Side-chain replacements in a minibinder against archaeal ribosomal protein eS6

The binder covers a surface of the archaeal small ribosomal subunit protein eS6 made up of strands near the amino terminus and neighboring loops, with a mix of hydrophobic, polar and charged groups. The binder has 63 residues, forming a short leading loop and two helices. Every structure and effect described here comes from computation, and none from an experiment.

Target sequence: MTYRVVISQKDRAMQITVEPNNFLKAFLGKKIGDTIDGGLIGYPGYEFIITGGSDVAGFPMRKDVAGGIKKRILVSKPCTGVRGKRIKKGDRIRILVRGNTITDQIVQVNCVVTKEGKVQLFIDKKEGDADAAPAEGAEAAKDDKKKKKK

Starting binder: QVVVTRKEQRRMRRRARRLARRMVRRKARRKGFSGYEIYREYHKLFFYLENKYWDTLNLLYNQ

Here is the predicted structure of the unmutated complex.
């Protein structure tokens, strides 16, 4: 099982892989909105605030659903976790969402830096490489521009 | 670890959503999926594609 953390600051983002024991020690029982210490994930002195996450099946966490459970909710319009309106034309559907609390079923946590430590988090070795390395979709980008023109 | 701009992350996520919707639409026609099954498969594929994007970037960066 691969545990991942997406860390964002300002206009930058990166994803790291975290060892399962350290991931659980850092995040288990925390909620969306809670601050965590970065020492367990390799960034001592840093503090992060949890903004979201995803479970092993890919279901996103919802801030407005309490607990660490999967809960079936009835939705009638697109909202957090319901982006597939073009997938289904039905009005009301019962969906399974993940609550706002981190459990051992969560495999990715999204967070934002709130306090910086001494180790540089975003190493600016090759900032241009991030812009130049979209491996899968260069041709699709040109198609997007043509569609905007009609 | 590859650092990307939020603009590039947003662009990647947009492309991943488009591809996930296309793949789910094709599978749903073939298997007759309902709205919940379409929803479930969409999120599974989107999550997979987003992580594949990160893995590909990290591989290229480490060359």
């Amino acid at each position: 099982m691969t545990y991942r953390v997406v860390i964002s600051q300002k206009d930058r983002a990166m994803q790291i892989t975290v060892e399962p024991n350290n991931f659980l020690k850092a995040f288990l029982g925390k909620k969306i909105g809670d601050t965590i210490d970065g020492g367990l994930i390799g960034y001592p002195g840093y503090e992060f605030i949890i903004t979201g996450g995803s479970d092993v099946a890919g279901f996103p966490m919802r801030k407005d659903v309490a607990g660490g459970i999967k809960k079936r909710i009835l939705v009638s319009k697109p909202c957090t976790g319901v982006r597939g309106k073009r997938i289904k034309k039905g009005d009301r559907i019962r969906i399974l969402v993940r609550g706002n609390t981190i459990t051992d079923q969560i495999v990715q946590v999204n967070c934002v830096v709130t306090k910086e430590g001494k180790v540089q988090l975003f190493i600016d070795k090759k900032e241009g490489d991030a812009d130049a390395a979209p491996a899968e979709g260069a041709e699709a980008a040109k198609d997007d521009k043509k569609k905007k023109k009609k | 670890q590859v650092v990307v701009t939020r603009k590039e992350q947003r662009r990647m996520r947009r492309r991943a959503r488009r591809l996930a919707r296309r793949m789910v639409r094709r599978k749903a026609r073939r298997k007759g999926f309902s709205g919940y099954e379409i929803y479930r498969e969409y999120h599974k594929l989107f999550f997979y594609l987003e992580n594949k994007y990160w893995d590909t970037l990290n591989l290229l960066y480490n060359q």

Each mutant is built on and compared with the template, meaning the best design so far. Residues belong to the binder unless identified as the target's.

Q9M+R40M+L57F is predicted to be deleterious. In the template, R40 rests against target F59, while Q9 and L57 only graze the target. The mutant has no reliable modelled placement, so the loss cannot be traced to a particular replacement.

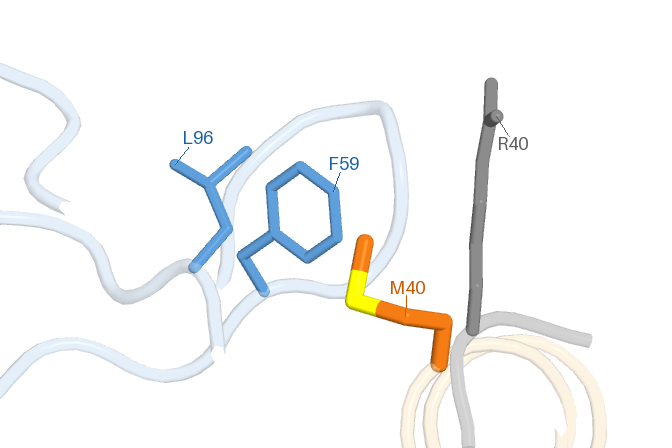
R40M beside target F59 and L96, with the old side chain in gray, the new one in orange and target residues in blue. These views use one predicted model apiece and draw its polar contacts as dashes; the text counts only contacts that most of the models share.

I38Y+L57A is predicted to be neutral. The binder shifts, but neither isoleucine nor tyrosine at position 38 holds a steady contact, and A57 brushes target A133 as the leucine does. Both positions appear peripheral in this pose.

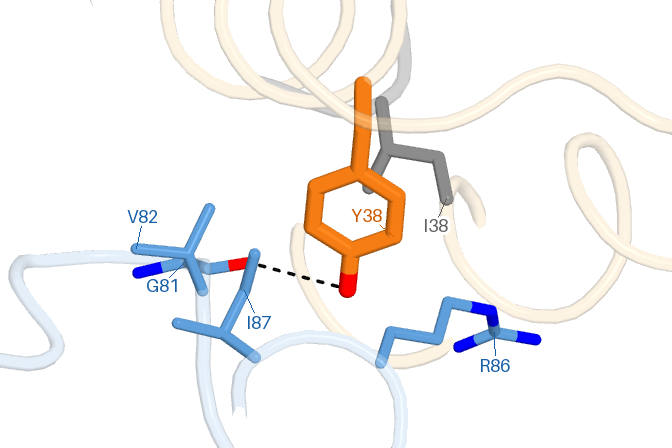
I38Y with target G81, V82, R86 and I87.

I38Y alone also leaves predicted binding essentially unchanged. The tyrosine just reaches target R83, and in the shifted pose Q1 gains packing against target M14, to no evident benefit.

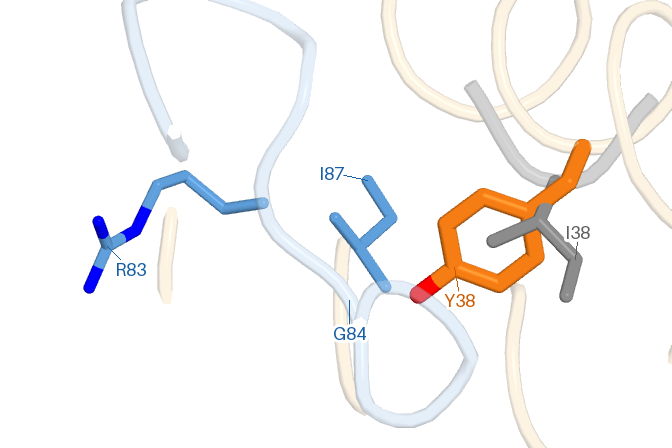
I38Y with target R83, G84 and I87.

R6K+Y53W is computed to be favorable and becomes the template. K6, at the start of the first helix, keeps the arginine's packing and backbone hydrogen bond with target D11, and adds packing and a hydrogen bond with target S8. Position 53 has no lasting contact before or after. The lysine's amino group, a good donor for a serine hydroxyl, is the likelier source of the gain, although neither replacement is tested alone.

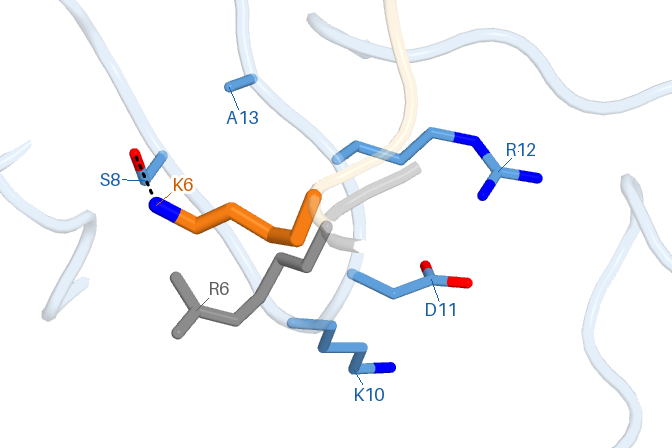
R6K with target S8, K10, D11, R12 and A13.

The predicted effect of V2A+V4A+R40D is neutral. Position 2 stays marginal, and A4 loses the valine's packing on target A13 but keeps the backbone hydrogen bond. D40 still lies against target F59 and forms a salt bridge with target R72. As the binder moves, L60 and Y61 gain packing, but hydrogen bonds from K6 and Y39 are lost and E8 approaches the like-charged target D131. These changes may cancel.

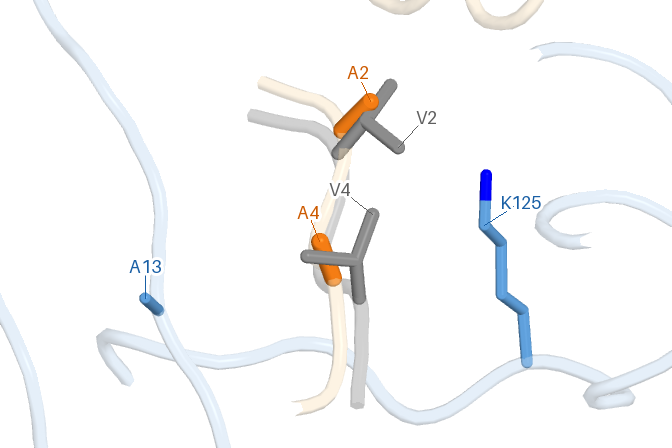
V4A and V2A with target A13 and K125, the old binder overlaid on the new pose.

Q1F+T5K+K7A makes no appreciable difference to predicted binding. F1 packs on target I16 as the glutamine does, and position 7 remains out of contact. K5 turns a glancing contact into a salt bridge with target D11, but also sits near the positive target R12, which may offset the attraction.

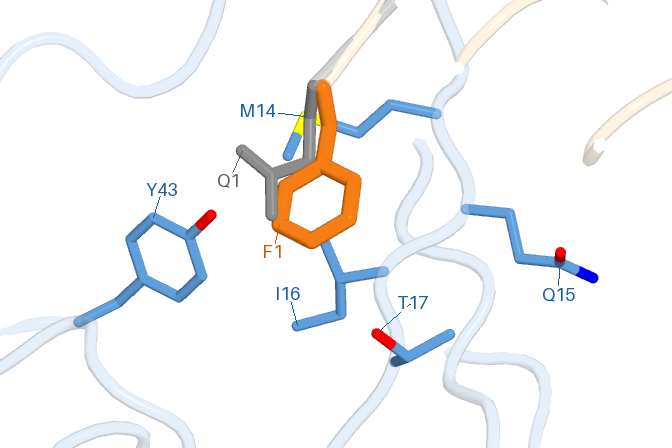
Q1F with target M14, Q15, I16, T17 and Y43.

R25H+F47M is computed to be neutral. Position 25 makes no steady contact in either form. F47, in the second helix, packs against target S54, G58, V107 and Q108, whereas M47 retains only target G58 in a shifted pose. The aromatic ring thus seems dispensable despite its broad contact.

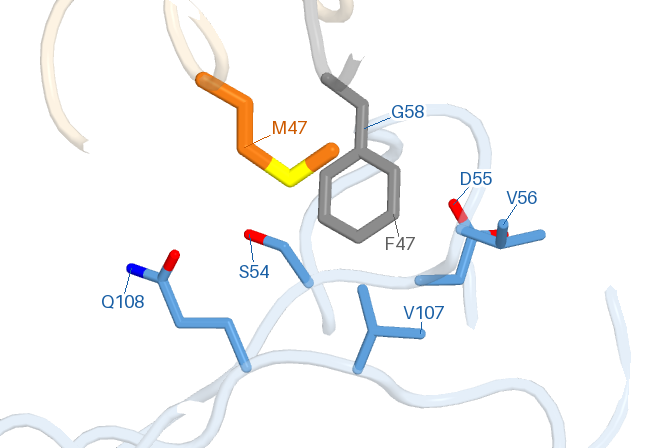
F47M with target S54, G58, V107 and Q108.

E50L+N51G is predicted to be strongly deleterious. In the template, E50 only skims target Q108, but N51 packs on target R4 and hydrogen-bonds to target Q15. Glycine can supply neither side-chain interaction and tends to destabilize helices, making N51G a plausible cause. The two replacements are not separated, however, and the mutant cannot be placed with confidence.

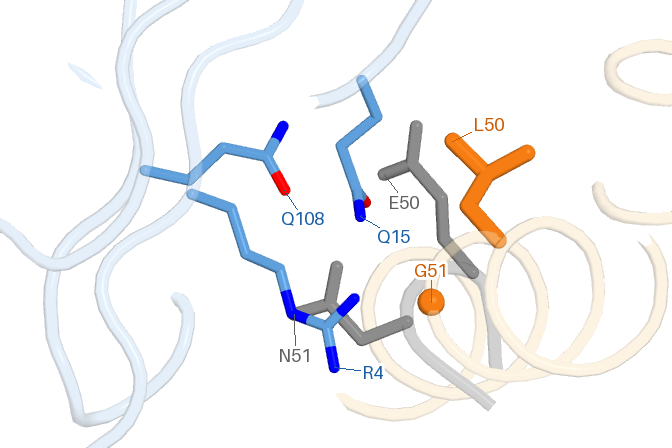
N51G and E50L with target R4, Q15 and Q108.

R21Y+Y39F+D55S is predicted to bind more weakly. The template's Y39 packs on target F59 and I95 and hydrogen-bonds to the backbone of target G81 and L96. F39, lacking the hydroxyl, keeps only the packing on target I95 as the binder shifts. S55 gives up the aspartate's salt bridge to target R4, and Y21 loses a faint contact with target R83. The missing polar interactions at positions 39 and 55 could each contribute.

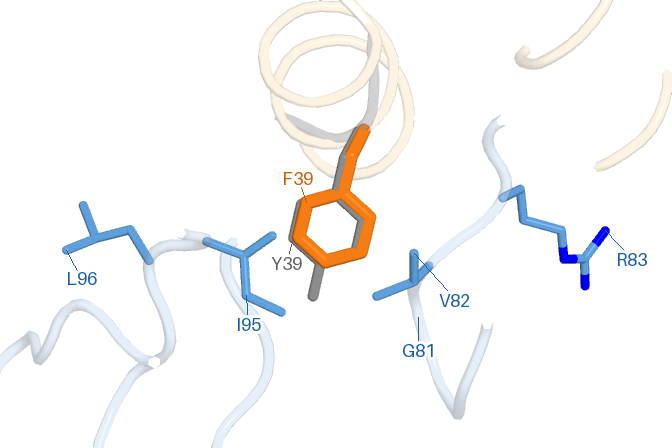
Y39F with target G81, V82, R83, I95 and L96, the old binder overlaid on the new pose.

For Q1N+T5S, the computed outcome is neutral. The binder shifts, and N1 trades packing on target I16 for a hydrogen bond to the backbone of target Q15. S5, like the threonine, lies at the edge of target D11 and R12.

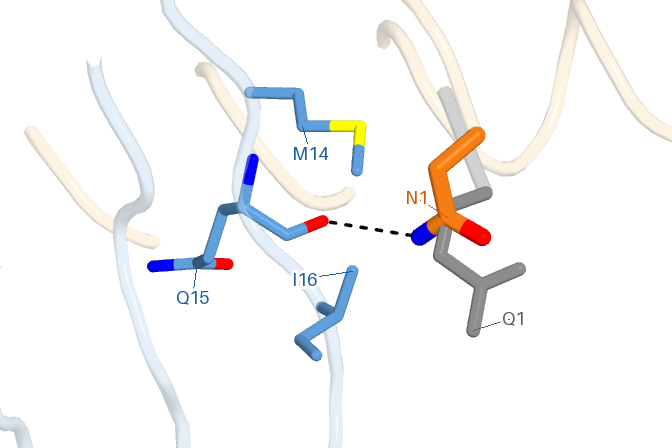
Q1N with target M14, Q15 and I16.

R21K+Y39I+W54M is computed to be highly unfavorable. R21 has little contact to lose, but the other replacements remove aromatic rings from the interface: Y39 with its hydrogen-bonding hydroxyl, and W54, which lies across target A13, M14 and Q15. Smaller aliphatic side chains probably cover these surfaces less well, though with no dependable pose this remains an inference about the combination.

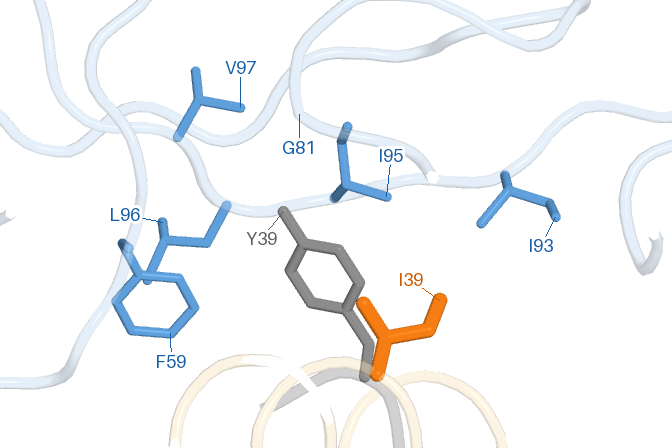
Y39I with target F59, G81, I95 and L96, the mutant overlaid on the template's pose.

V2K+I38Y+F47K is predicted to bind more tightly, and all three replacements pass into the template. K2 replaces the valine's marginal contacts with a hydrogen bond to the backbone of target D129, and Y38 grazes target G84. K47 keeps the packing on target G58 and hydrogen-bonds to target S54, suggesting that this polar patch suits a long side chain ending in a donor. Since I38Y alone is neutral on an earlier template, the lysines are the likelier contributors. The gain comes despite a shift that costs Y39 its bond to target L96.

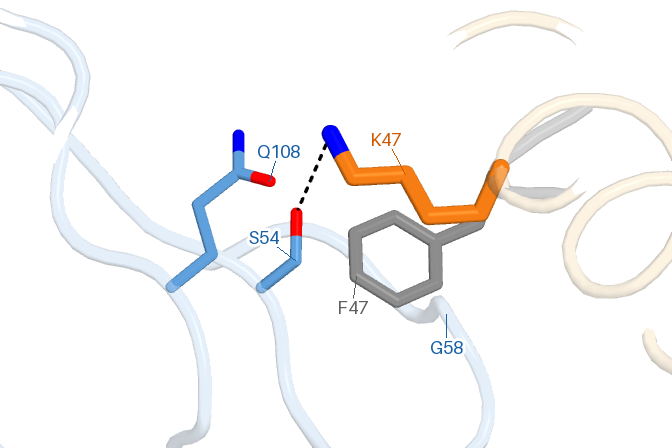
F47K with target S54, G58 and Q108, the old binder overlaid on the new pose.

T5S by itself is predicted to be neutral. The pose moves, but either side chain makes only light contact with target D11 and R12, so the threonine's methyl group appears to add little.

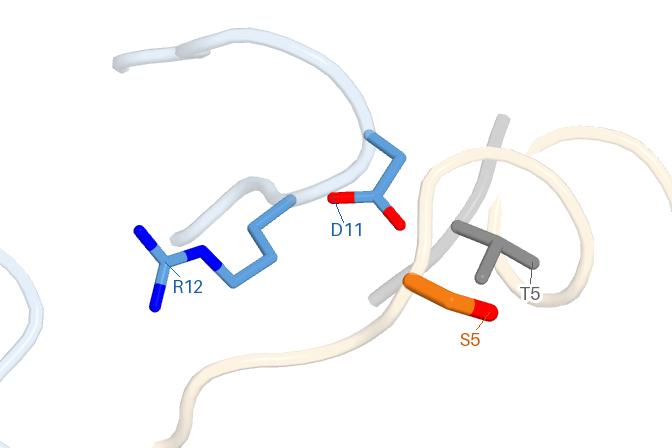
T5S with target D11 and R12.

V4A+D55N+L57K is predicted to bind far more weakly. In the template, V4 packs and backbone-pairs with target A13, D55 forms the salt bridge to target R4, and L57 rests on target A132. No trustworthy pose emerges for the mutant. V4A is tolerated in an earlier combination, which directs suspicion toward the charge removed at position 55 or the one added at 57.

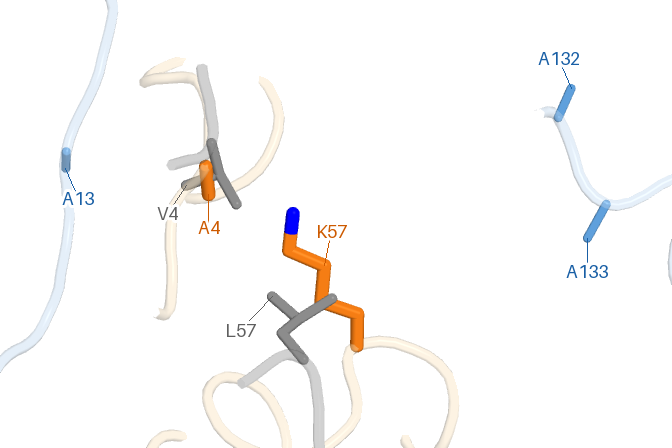
V4A and L57K with target A13, A132 and A133.

F46R is predicted to be beneficial and joins the template. The phenylalanine has no steady contact, whereas the arginine hydrogen-bonds to the backbone of target G58. Its long, donor-rich side chain is well suited to reaching a loop carbonyl. With the accompanying shift, K47 switches its hydrogen bond from target S54 to target Q108, and N58 gains one to the backbone of target Q15. The benefit belongs to this single replacement, though it may arise partly through those adjustments.

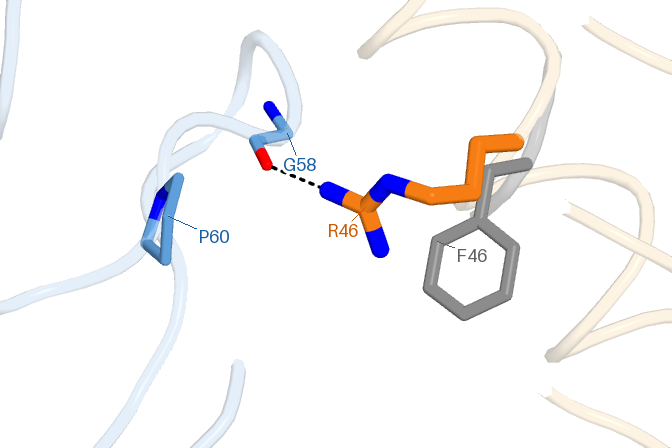
F46R with target G58 and P60.

T5S+K44R+E50R is computed to be unfavorable. Positions 5 and 44 remain marginal, while R50 forms a hydrogen bond to target Q108 that the glutamate lacks. K47 loses its own bond to that residue and its packing on target S54, and Y39 moves from target K85 to target F59. R50 may be displacing a better-placed donor.

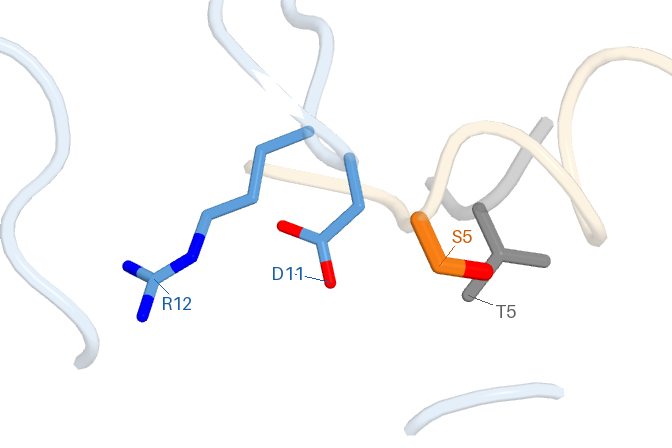
T5S with target D11 and R12.

On its own, K44R is predicted to be neutral. Lysine and arginine alike only brush target A57. As T5S is also neutral in isolation, the preceding loss most likely stems from E50R, alone or in combination with them.

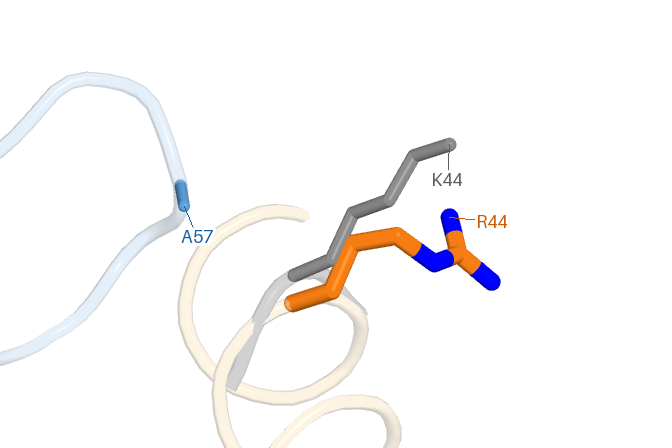
K44R with target A57.

K2A+L19M+G35L is predicted to be beneficial and is retained. K2, by now only fleetingly in contact with target A13, M14 and P134, gives way to an alanine that grazes the first two. Position 19 stays away from the interface. In the shifted pose, L35 packs on target I93, where glycine makes no steady contact. This hydrophobic pairing, perhaps aided by leucine's greater helix propensity, is the most evident explanation, but it is not isolated.

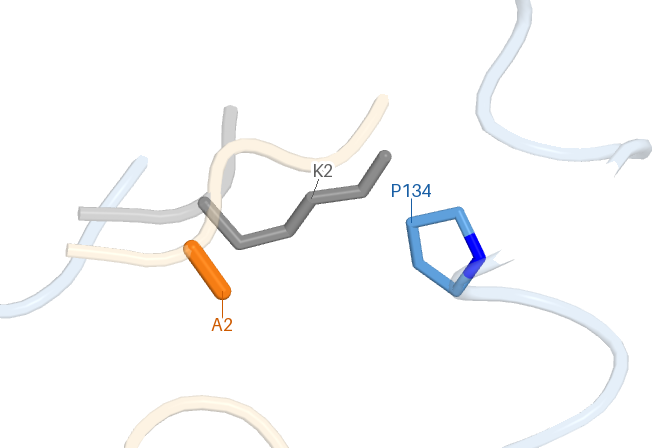
K2A with target P134.

This mutant is the best design overall, with a confidently modelled interface and much tighter predicted binding than the starting binder. It carries V2A+R6K+L19M+G35L+I38Y+F46R+F47K+Y53W.

Final binder: QAVVTKKEQRRMRRRARRMARRMVRRKARRKGFSLYEYYREYHKLRKYLENKWWDTLNLLYNQ

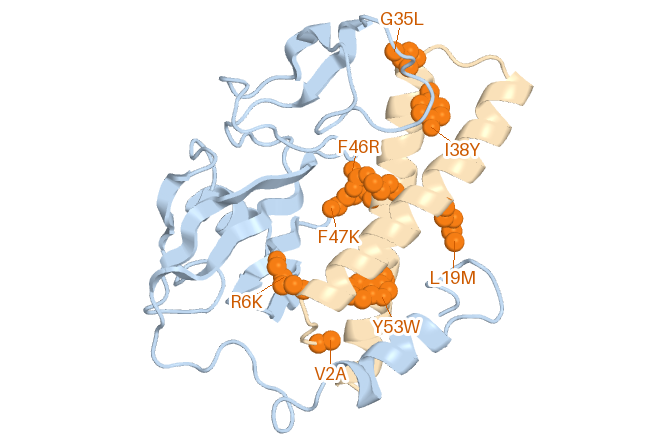
The final complex, with the target in pale blue, the binder in pale orange and side chains that differ from the start as orange spheres.

The predictions favor a binder that pairs its backbone with target A13 and D11 through positions 4 and 6, with lysine at 6 to reach target S8. Along the second helix, they favor leucine at 35 against target I93, tyrosine at 39 against the loop around target V82, and long hydrogen-bond donors at 46 and 47 for target G58 and Q108. Y36, R40 and H43 add packing on target L96, F59 and P60, respectively. Further along, the favored designs keep N51 bonded to target Q15, W54 across target A13 to Q15, and the negative D55 opposite target R4.

Positions 1, 2, 5, 38 and 44 tolerate the alternatives tried. The predictions argue against a competing arginine at 50, and against combinations that remove the tyrosine at 39, the amide at 51, the large ring at 54 or the charge at 55. Only R46 is shown to be favorable by itself, and the other preferences are inferred from contacts and combined replacements.